The target was a phage tail assembly protein from Bacillales.

Target sequence: MPALQKEATATTNDGLVITFKKPYPFEGKEYTEVNLSQLEQLSGEDMIETDRIFQSEGNFAPVPEMTFAYACILAARASDKPIEFFKGLPLKESVKLKNMVMGFLNN

Starting nanobody, numbered sequentially rather than by an antibody scheme: QLQLVESGGGLVQAGGSMRLSCAASGTSSLIIVGWHRQAPGKQRELVAKIIRDFIRYDDSVKGRFTISRDNTKNTVYLQMNSLKVEDTAVYYCAAVIMGNGFELYWGQGTQVTVSS

Structure prediction before any mutation:
Amino acid sequence: MPALQKEATATTNDGLVITFKKPYPFEGKEYTEVNLSQLEQLSGEDMIETDRIFQSEGNFAPVPEMTFAYACILAARASDKPIEFFKGLPLKESVKLKNMVMGFLNN
Amino acid sequence: QLQLVESGGGLVQAGGSMRLSCAASGTSSLIIVGWHRQAPGKQRELVAKIIRDFIRYDDSVKGRFTISRDNTKNTVYLQMNSLKVEDTAVYYCAAVIMGNGFELYWGQGTQVTVSS
């Protein structure tokens, strides 16, 4: 399908877009990417809520920001996708998500 | 390899003030910086952290403690005012850097003792 090649021609900030190696089925649709550019729009209130959700899910870590669970929560807040979208990603894509969130925090 | 060296701890009377410093030796940019504390018999818990431009405090210290950083000196500070006996703990500096991946480092800790 021609639409599956648009990942190679992205015109926005590619640093905050995860492009999937294979189409990802979720709730009756297939996705080739997810755009997390709204990470730039998050505020301190989003950080507080992300910490609350992390704890409410029973997660424990000295630095939650380094965990996949935290990355999923933050990604959901930075997109129109629910947290289940991110938690269900194939392992290769999950690693990309975790690294992207950490890379974002490094800037 | 990053090393974190805390300083500034000691004995202080309740109501007093104290400033902790955490000097990071190395060439890496600190992604997340923060202070944690551990009272006897308790788990190490967050006191304050900085992520980019966001600062978060534990509710028990909000309004009394201030975290800050000086990127030119690669140093993180914790200004502690209106100290209470309940603030007695070992305070640890924590930092995350990009090395061969994301790496978490801890200082050795500095004792803060608040006497009534």

All structures and binding effects here were model predictions, and experiments might show something different.

The first variant changed binder Phe54 to Arg and Phe102 to Asn. Phe54, in CDR2, had rested against target Ser43, Gly44 and Met47, and Phe102, in CDR3, against target Met102. Checked in silico, the pair looked like a downgrade from the starting design, which stayed the baseline. No reliable binding pose emerged. Replacing two aromatic rings with polar groups probably cost nonpolar packing, though neither mutation could be blamed individually.

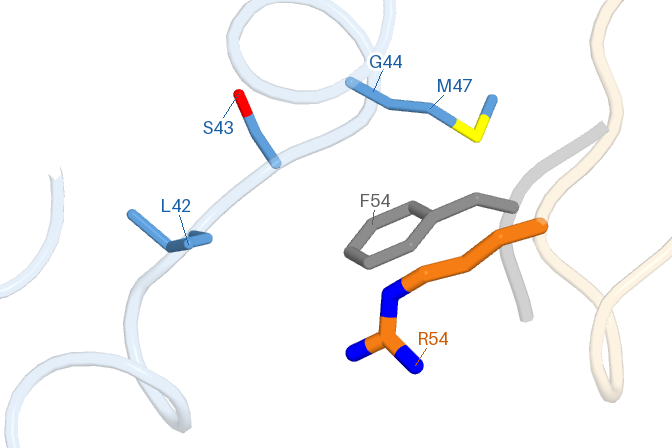
Binder Phe54 to Arg, overlaid on the baseline pose near target Ser43, Gly44 and Met47, with the old side chain gray, the new one orange and target residues blue. In every panel, a dashed line is a polar contact in that particular model; some don't hold up in repeat predictions, and the text doesn't count them.

Next, binder Ile32 and Ile51 both went to Phe. Ile32, in CDR1, had touched target Glu65, while Ile51, in CDR2, had sat among target Met47, Glu65 and Leu105. Put simply, the mutations were predicted to make the binder stick less tightly. The complex could not be placed with confidence, but one or both rings may have been too bulky for the space.

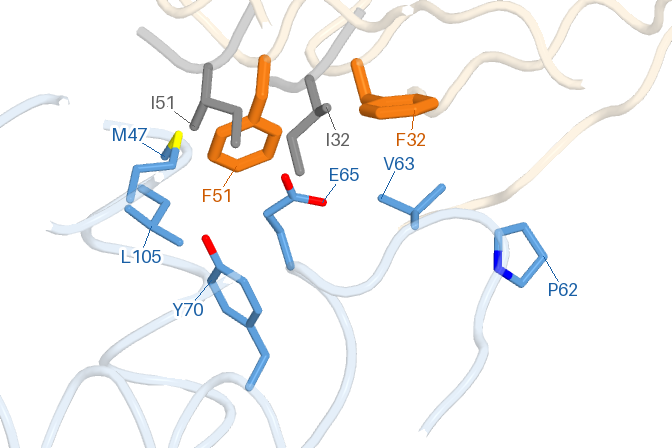
Binder Ile51 to Phe and Ile32 to Phe, near target Met47, Glu65 and Leu105.

Binder Arg52 to Phe altered a CDR2 residue that had hydrogen-bonded to the backbone of target Phe104 and Asn107 and leaned on Leu105 and Asn107. Given this mutation, the variant was expected to fall short of the baseline in binding. Its pose was uncertain. A phenyl ring is rigid and cannot donate hydrogen bonds, so it plausibly suited the exposed backbone at the end of the target helix less well.

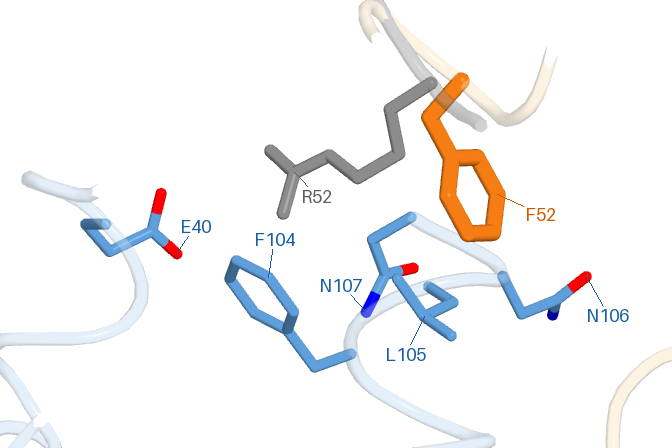
Binder Arg52 to Phe, overlaid on the baseline pose beside target Phe104, Leu105 and Asn107.

Binder Arg56, also in CDR2, was changed to Tyr. The arginine had lain against target Asp51 and formed a salt bridge with it. Predicted affinity was classed as compromised, and no dependable contacts could be read. The lost charge was one possible cause, and a poor fit of the broad ring against the target helix was another.

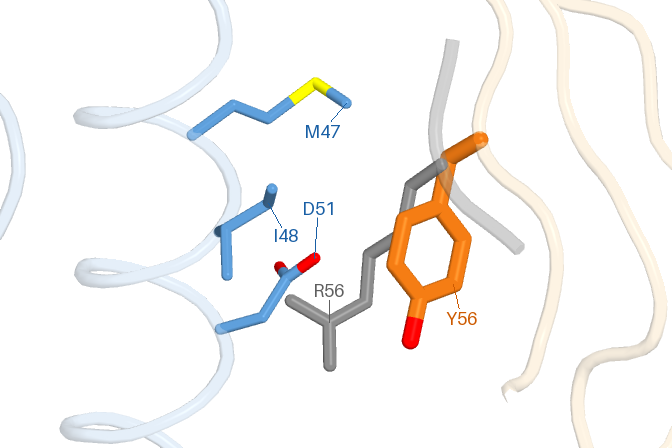
Binder Arg56 to Tyr, with target Met47, Ile48 and Asp51.

Binder Arg56 to Tyr was then combined with Arg52 to Gln. Arg56 had paired with target Asp51, and Arg52 had bonded to the backbone of target Phe104 and Asn107. Where both mutations were made, computed affinity slipped, and the binding geometry was unresolved. The tyrosine had already been unfavorable alone, so this said little about the shorter, neutral glutamine.

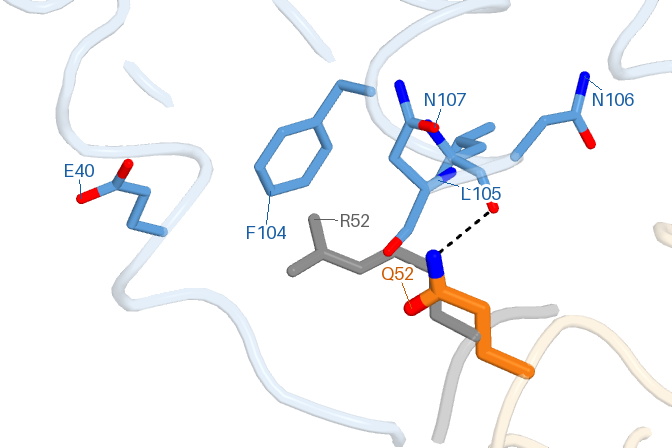
Binder Arg52 to Gln, with target Phe104, Leu105 and Asn107.

Another variant carried binder Ile31 to Tyr and Lys49 to His. Ile31, in CDR1, had contacted target Asn106, and Lys49, in CDR2, had formed salt bridges with target Asp51 and Glu65. Relative to the baseline, modelled binding deteriorated, with no trustworthy pose. Histidine is shorter than lysine and mostly neutral, so it probably served the two carboxylates poorly, although the large tyrosine could also have contributed.

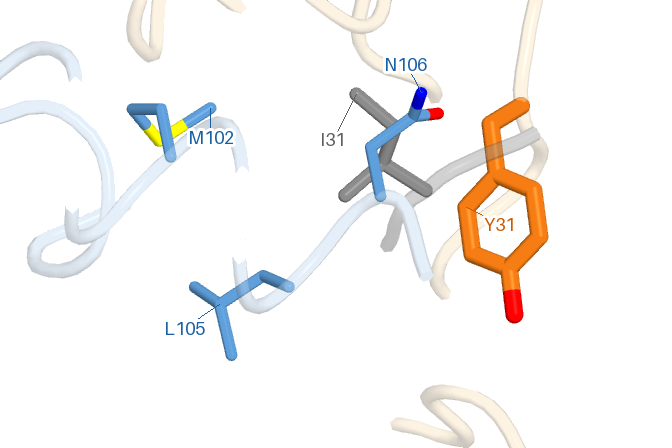
Binder Ile31 to Tyr, overlaid on the baseline pose near target Met102, Leu105 and Asn106.

The same binder positions were changed again, Ile31 to Asn beside target Asn106, and Lys49 to Arg between target Asp51 and Glu65. Checked in silico, this looked like a wash, and neither mutation was kept. Asn31 still touched target Asn106 and added a hydrogen bond to its backbone, while Arg49 bridged only to Glu65. Elsewhere, binder Ile32 moved from target Glu65 to Leu105 and Asn106, binder His36 settled against target Pro62, and binder Arg52 let go of target Asn107. Retaining the positive charge likely helped, and the gains and losses may have cancelled.

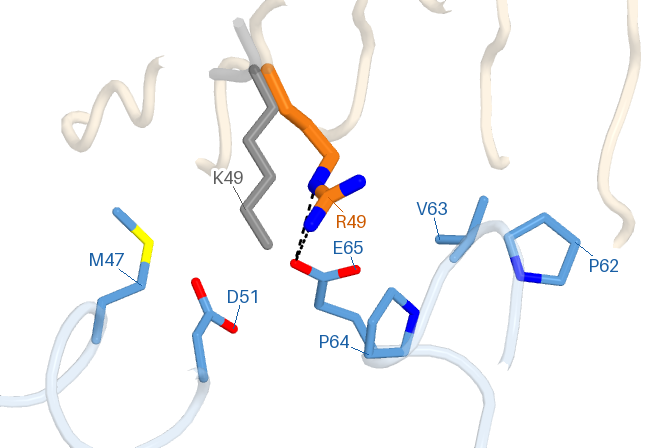
Binder Lys49 to Arg, with target Asp51, Pro62 and Glu65.

Binder Ile32 to Ser came with Arg56 to His, at positions that had touched target Glu65 and Asp51, respectively. Put simply, the binder was predicted to hold the target less tightly. With no convincing pose, the cause stayed open. Serine offered less nonpolar surface, and histidine again put a ring at position 56.

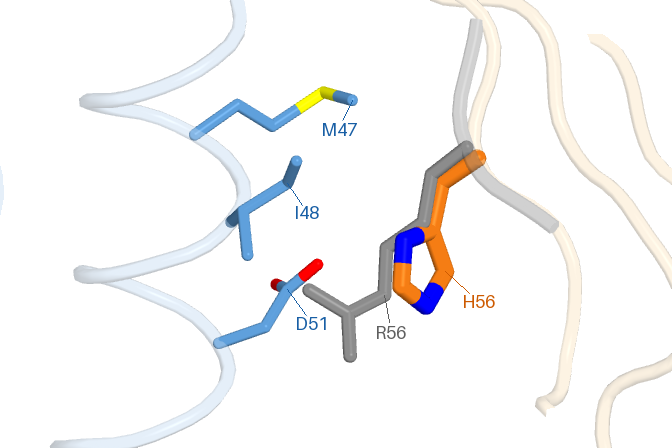
Binder Arg56 to His, with target Met47, Ile48 and Asp51.

In the binder's CDR3, Phe102 went to Leu and Leu104 to Ile. The phenylalanine had covered target Met102, and the leucine had met target Val63 and Met66. Given these mutations, binding was expected to fall below the baseline's, and the new contacts could not be assigned. Both replacements were still hydrophobic, which suggested that size or branching mattered at one or both sites.

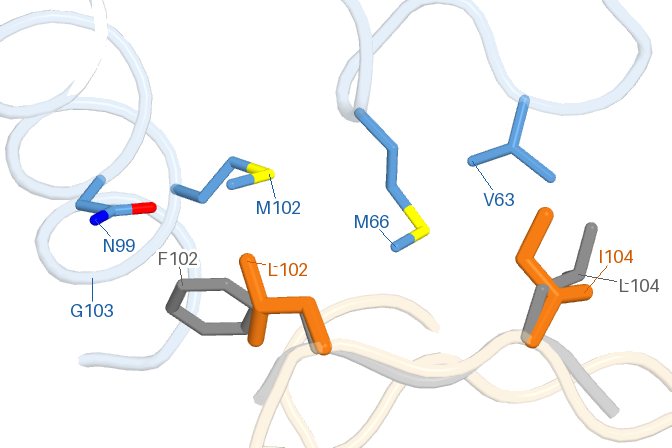
Binder Phe102 to Leu and Leu104 to Ile, with target Val63, Met66 and Met102.

Binder Ile51 to Arg was paired with Arg56 to His. Ile51 had nestled against target Met47, Glu65 and Leu105, and Arg56 had bridged to target Asp51. With both in place, predicted affinity dropped, and the binder's position was poorly defined. A long, charged side chain may have fitted badly between the target's methionine and leucine, even with Glu65 nearby, but its effect could not be separated from the histidine's.

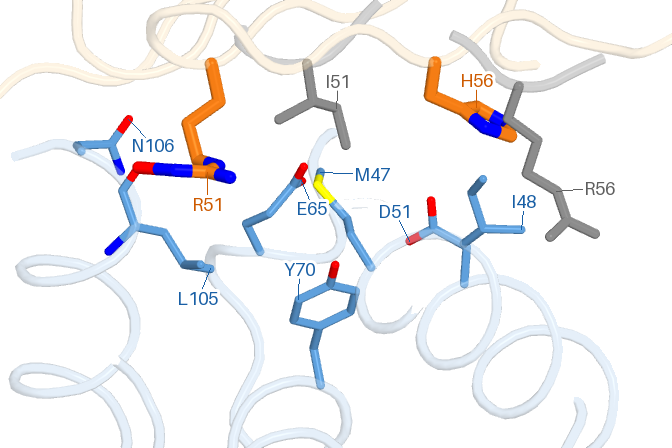
Binder Ile51 to Arg and Arg56 to His, with target Met47, Asp51, Glu65 and Leu105.

The next mutations were binder Ile31 to Val, at the contact with target Asn106, and Lys49 to Asn, at the salt bridges to target Asp51 and Glu65. Relative to the baseline, computed binding worsened, and no firm pose was found. Asparagine lacks the charge and reach of lysine, which seemed a likelier cause than trimming one carbon at position 31.

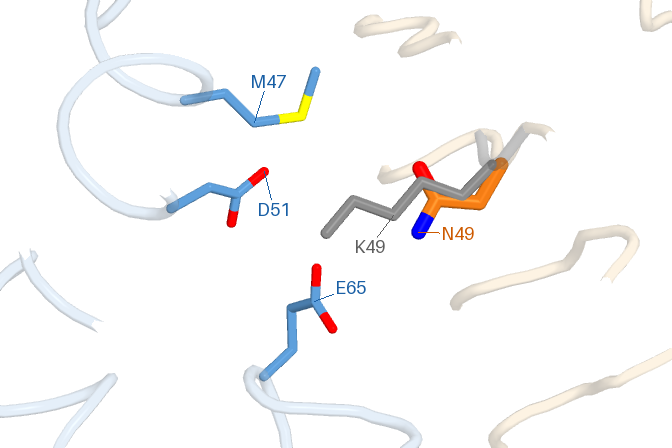
Binder Lys49 to Asn, overlaid on the baseline pose near target Met47, Asp51 and Glu65.

Binder Lys49 to Leu was tried alone, again replacing the partner of target Asp51 and Glu65. In silico, it looked like a downgrade. Although the pose was unreliable, this variant tied the loss to position 49 itself. Together with the histidine, asparagine and arginine variants, it suggested that these two acidic residues needed a positive charge nearby.

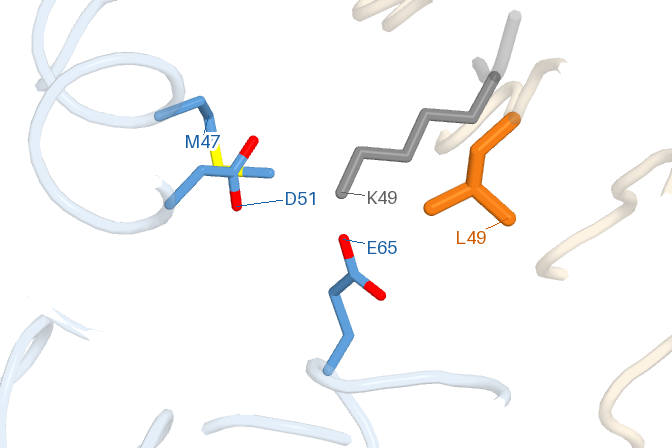
Binder Lys49 to Leu, with target Met47, Asp51 and Glu65.

Binder Phe54 to Thr replaced the ring that had lain over target Ser43, Gly44 and Met47. Put simply, the mutation loosened predicted binding, and it left the interface uncertain. Glycine exposes a flat patch of backbone that an aromatic ring can cover. A small threonine probably could not do the same, a reading also consistent with the earlier arginine variant.

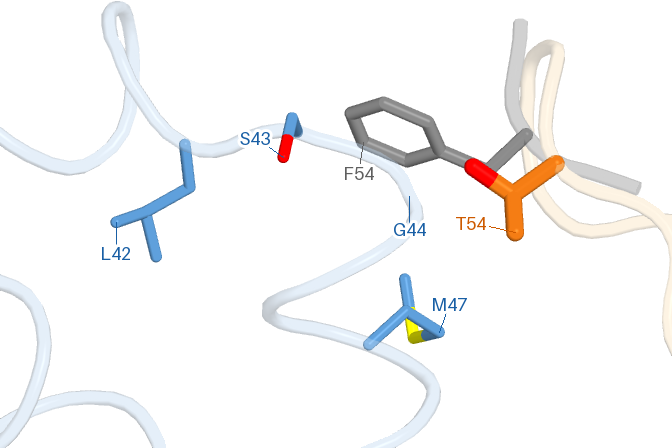
Binder Phe54 to Thr, with target Ser43, Gly44 and Met47.

Binder Ile51 to Val removed one carbon from the side chain facing target Met47, Glu65 and Leu105. Given this mutation, the variant was expected to surpass the baseline in binding, and it became the new baseline. Val51 kept all three contacts. Binder His36 traded its backbone hydrogen bond with target Pro62 for packing, and binder Arg52 lost its bond to target Phe104. These shifts did not readily explain the gain. A smaller residue may have eased a tight fit, in keeping with the poorer variants carrying Phe or Arg here.

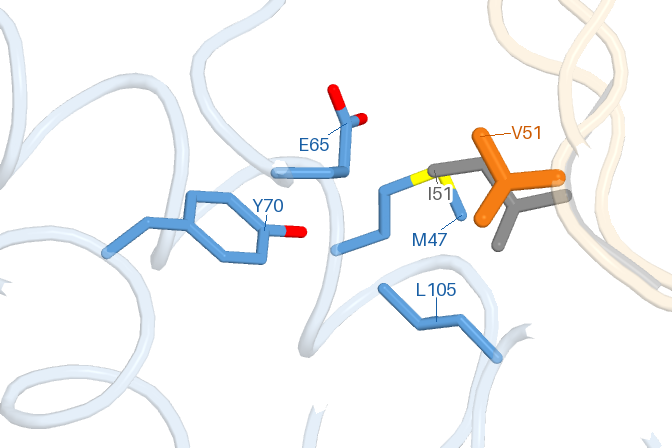
Binder Ile51 to Val, with target Met47, Glu65 and Leu105.

On the Val51 baseline, binder Ile31 went to Asn and Arg56 to Leu. Ile31 had touched target Asn106, while Arg56 had rested on target Ile48 and Asp51, forming a salt bridge with the latter. Predicted affinity was classed as greatly improved, and both mutations were carried forward.

Asn31 again added a hydrogen bond to the backbone of target Asn106. Leu56 gave up the salt bridge but lay against target Met47, Ile48 and Asp51. Binder Ile32 shifted from target Glu65 to Leu105 and Asn106, and binder Phe102 reached target Gly103, while binder Arg52 and Val96 lost their packing against target Asn107 and Val63, respectively. Leucine may have matched the nonpolar part of this helix better than arginine or the rings had. Neither mutation was tested alone, so the credit belonged to the pair.

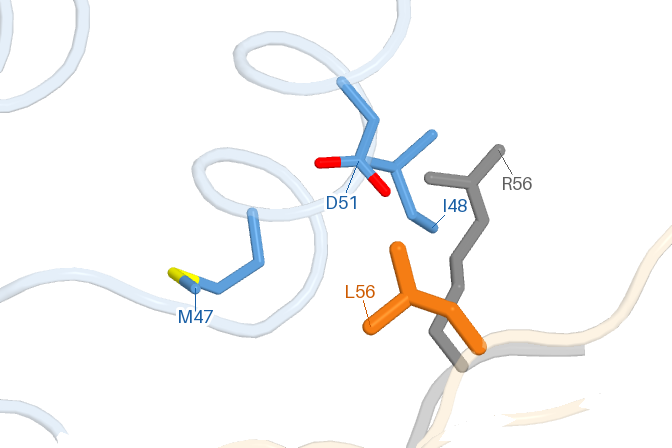
Binder Arg56 to Leu, with target Met47, Ile48 and Asp51.

Binder Ser28 to Phe and Met98 to Gln were made on that baseline. Ser28, in CDR1, had made no consistent contact with the target, and Met98, in CDR3, had only grazed target Asn106. Where these mutations were made, modelled affinity was roughly preserved, and neither was kept. Phe28 found no lasting partner and Gln98 merely brushed Asn106, so both sites were probably too peripheral to matter much.

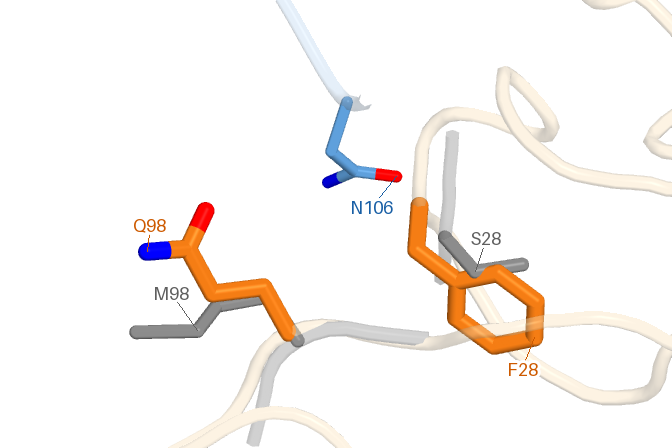
Binder Met98 to Gln and Ser28 to Phe, with target Asn106.

The best design carried Ile31 to Asn, Ile51 to Val and Arg56 to Leu. It was predicted to bind far better than the starting nanobody, with moderate confidence in its interface.

Final sequence: QLQLVESGGGLVQAGGSMRLSCAASGTSSLNIVGWHRQAPGKQRELVAKIVRDFILYDDSVKGRFTISRDNTKNTVYLQMNSLKVEDTAVYYCAAVIMGNGFELYWGQGTQVTVSS

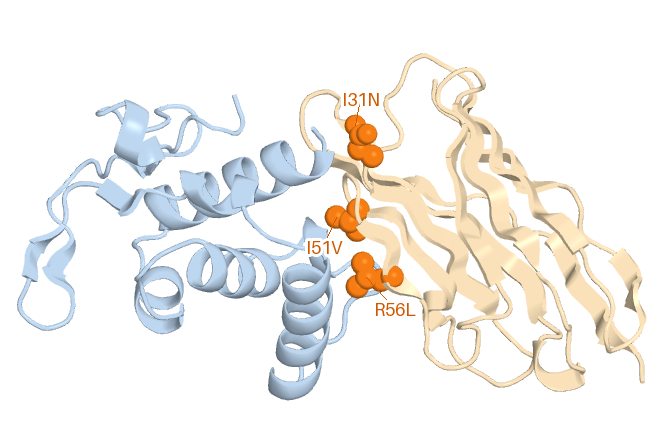
The whole final complex, with the target pale blue, the binder pale orange and the side chains that differ from the start as orange spheres.

Overall, the predictions favored a closely fitted, largely nonpolar binder surface with a few polar anchors. In CDR2, that meant a positive charge at 49 for target Asp51 and Glu65, a small valine at 51 against target Met47 and Leu105, arginine at 52 beside target Phe104 and Leu105, and phenylalanine at 54 over target Gly44. As a pair, they favored an aliphatic leucine at 56 against target Met47 and Ile48 and a hydrogen-bonding asparagine at 31 for the backbone of target Asn106.

Binder Ile32, Phe102 and Leu104 seemed best left to cover target Leu105, Met102, Val63 and Met66, though they were changed only in double mutants. Binder His36, Val96 and Trp106 completed the interface and were never varied. The predictions disfavored variants with a neutral residue at 49, extra bulk at 51, a ring at 52 or 56, or no ring at 54.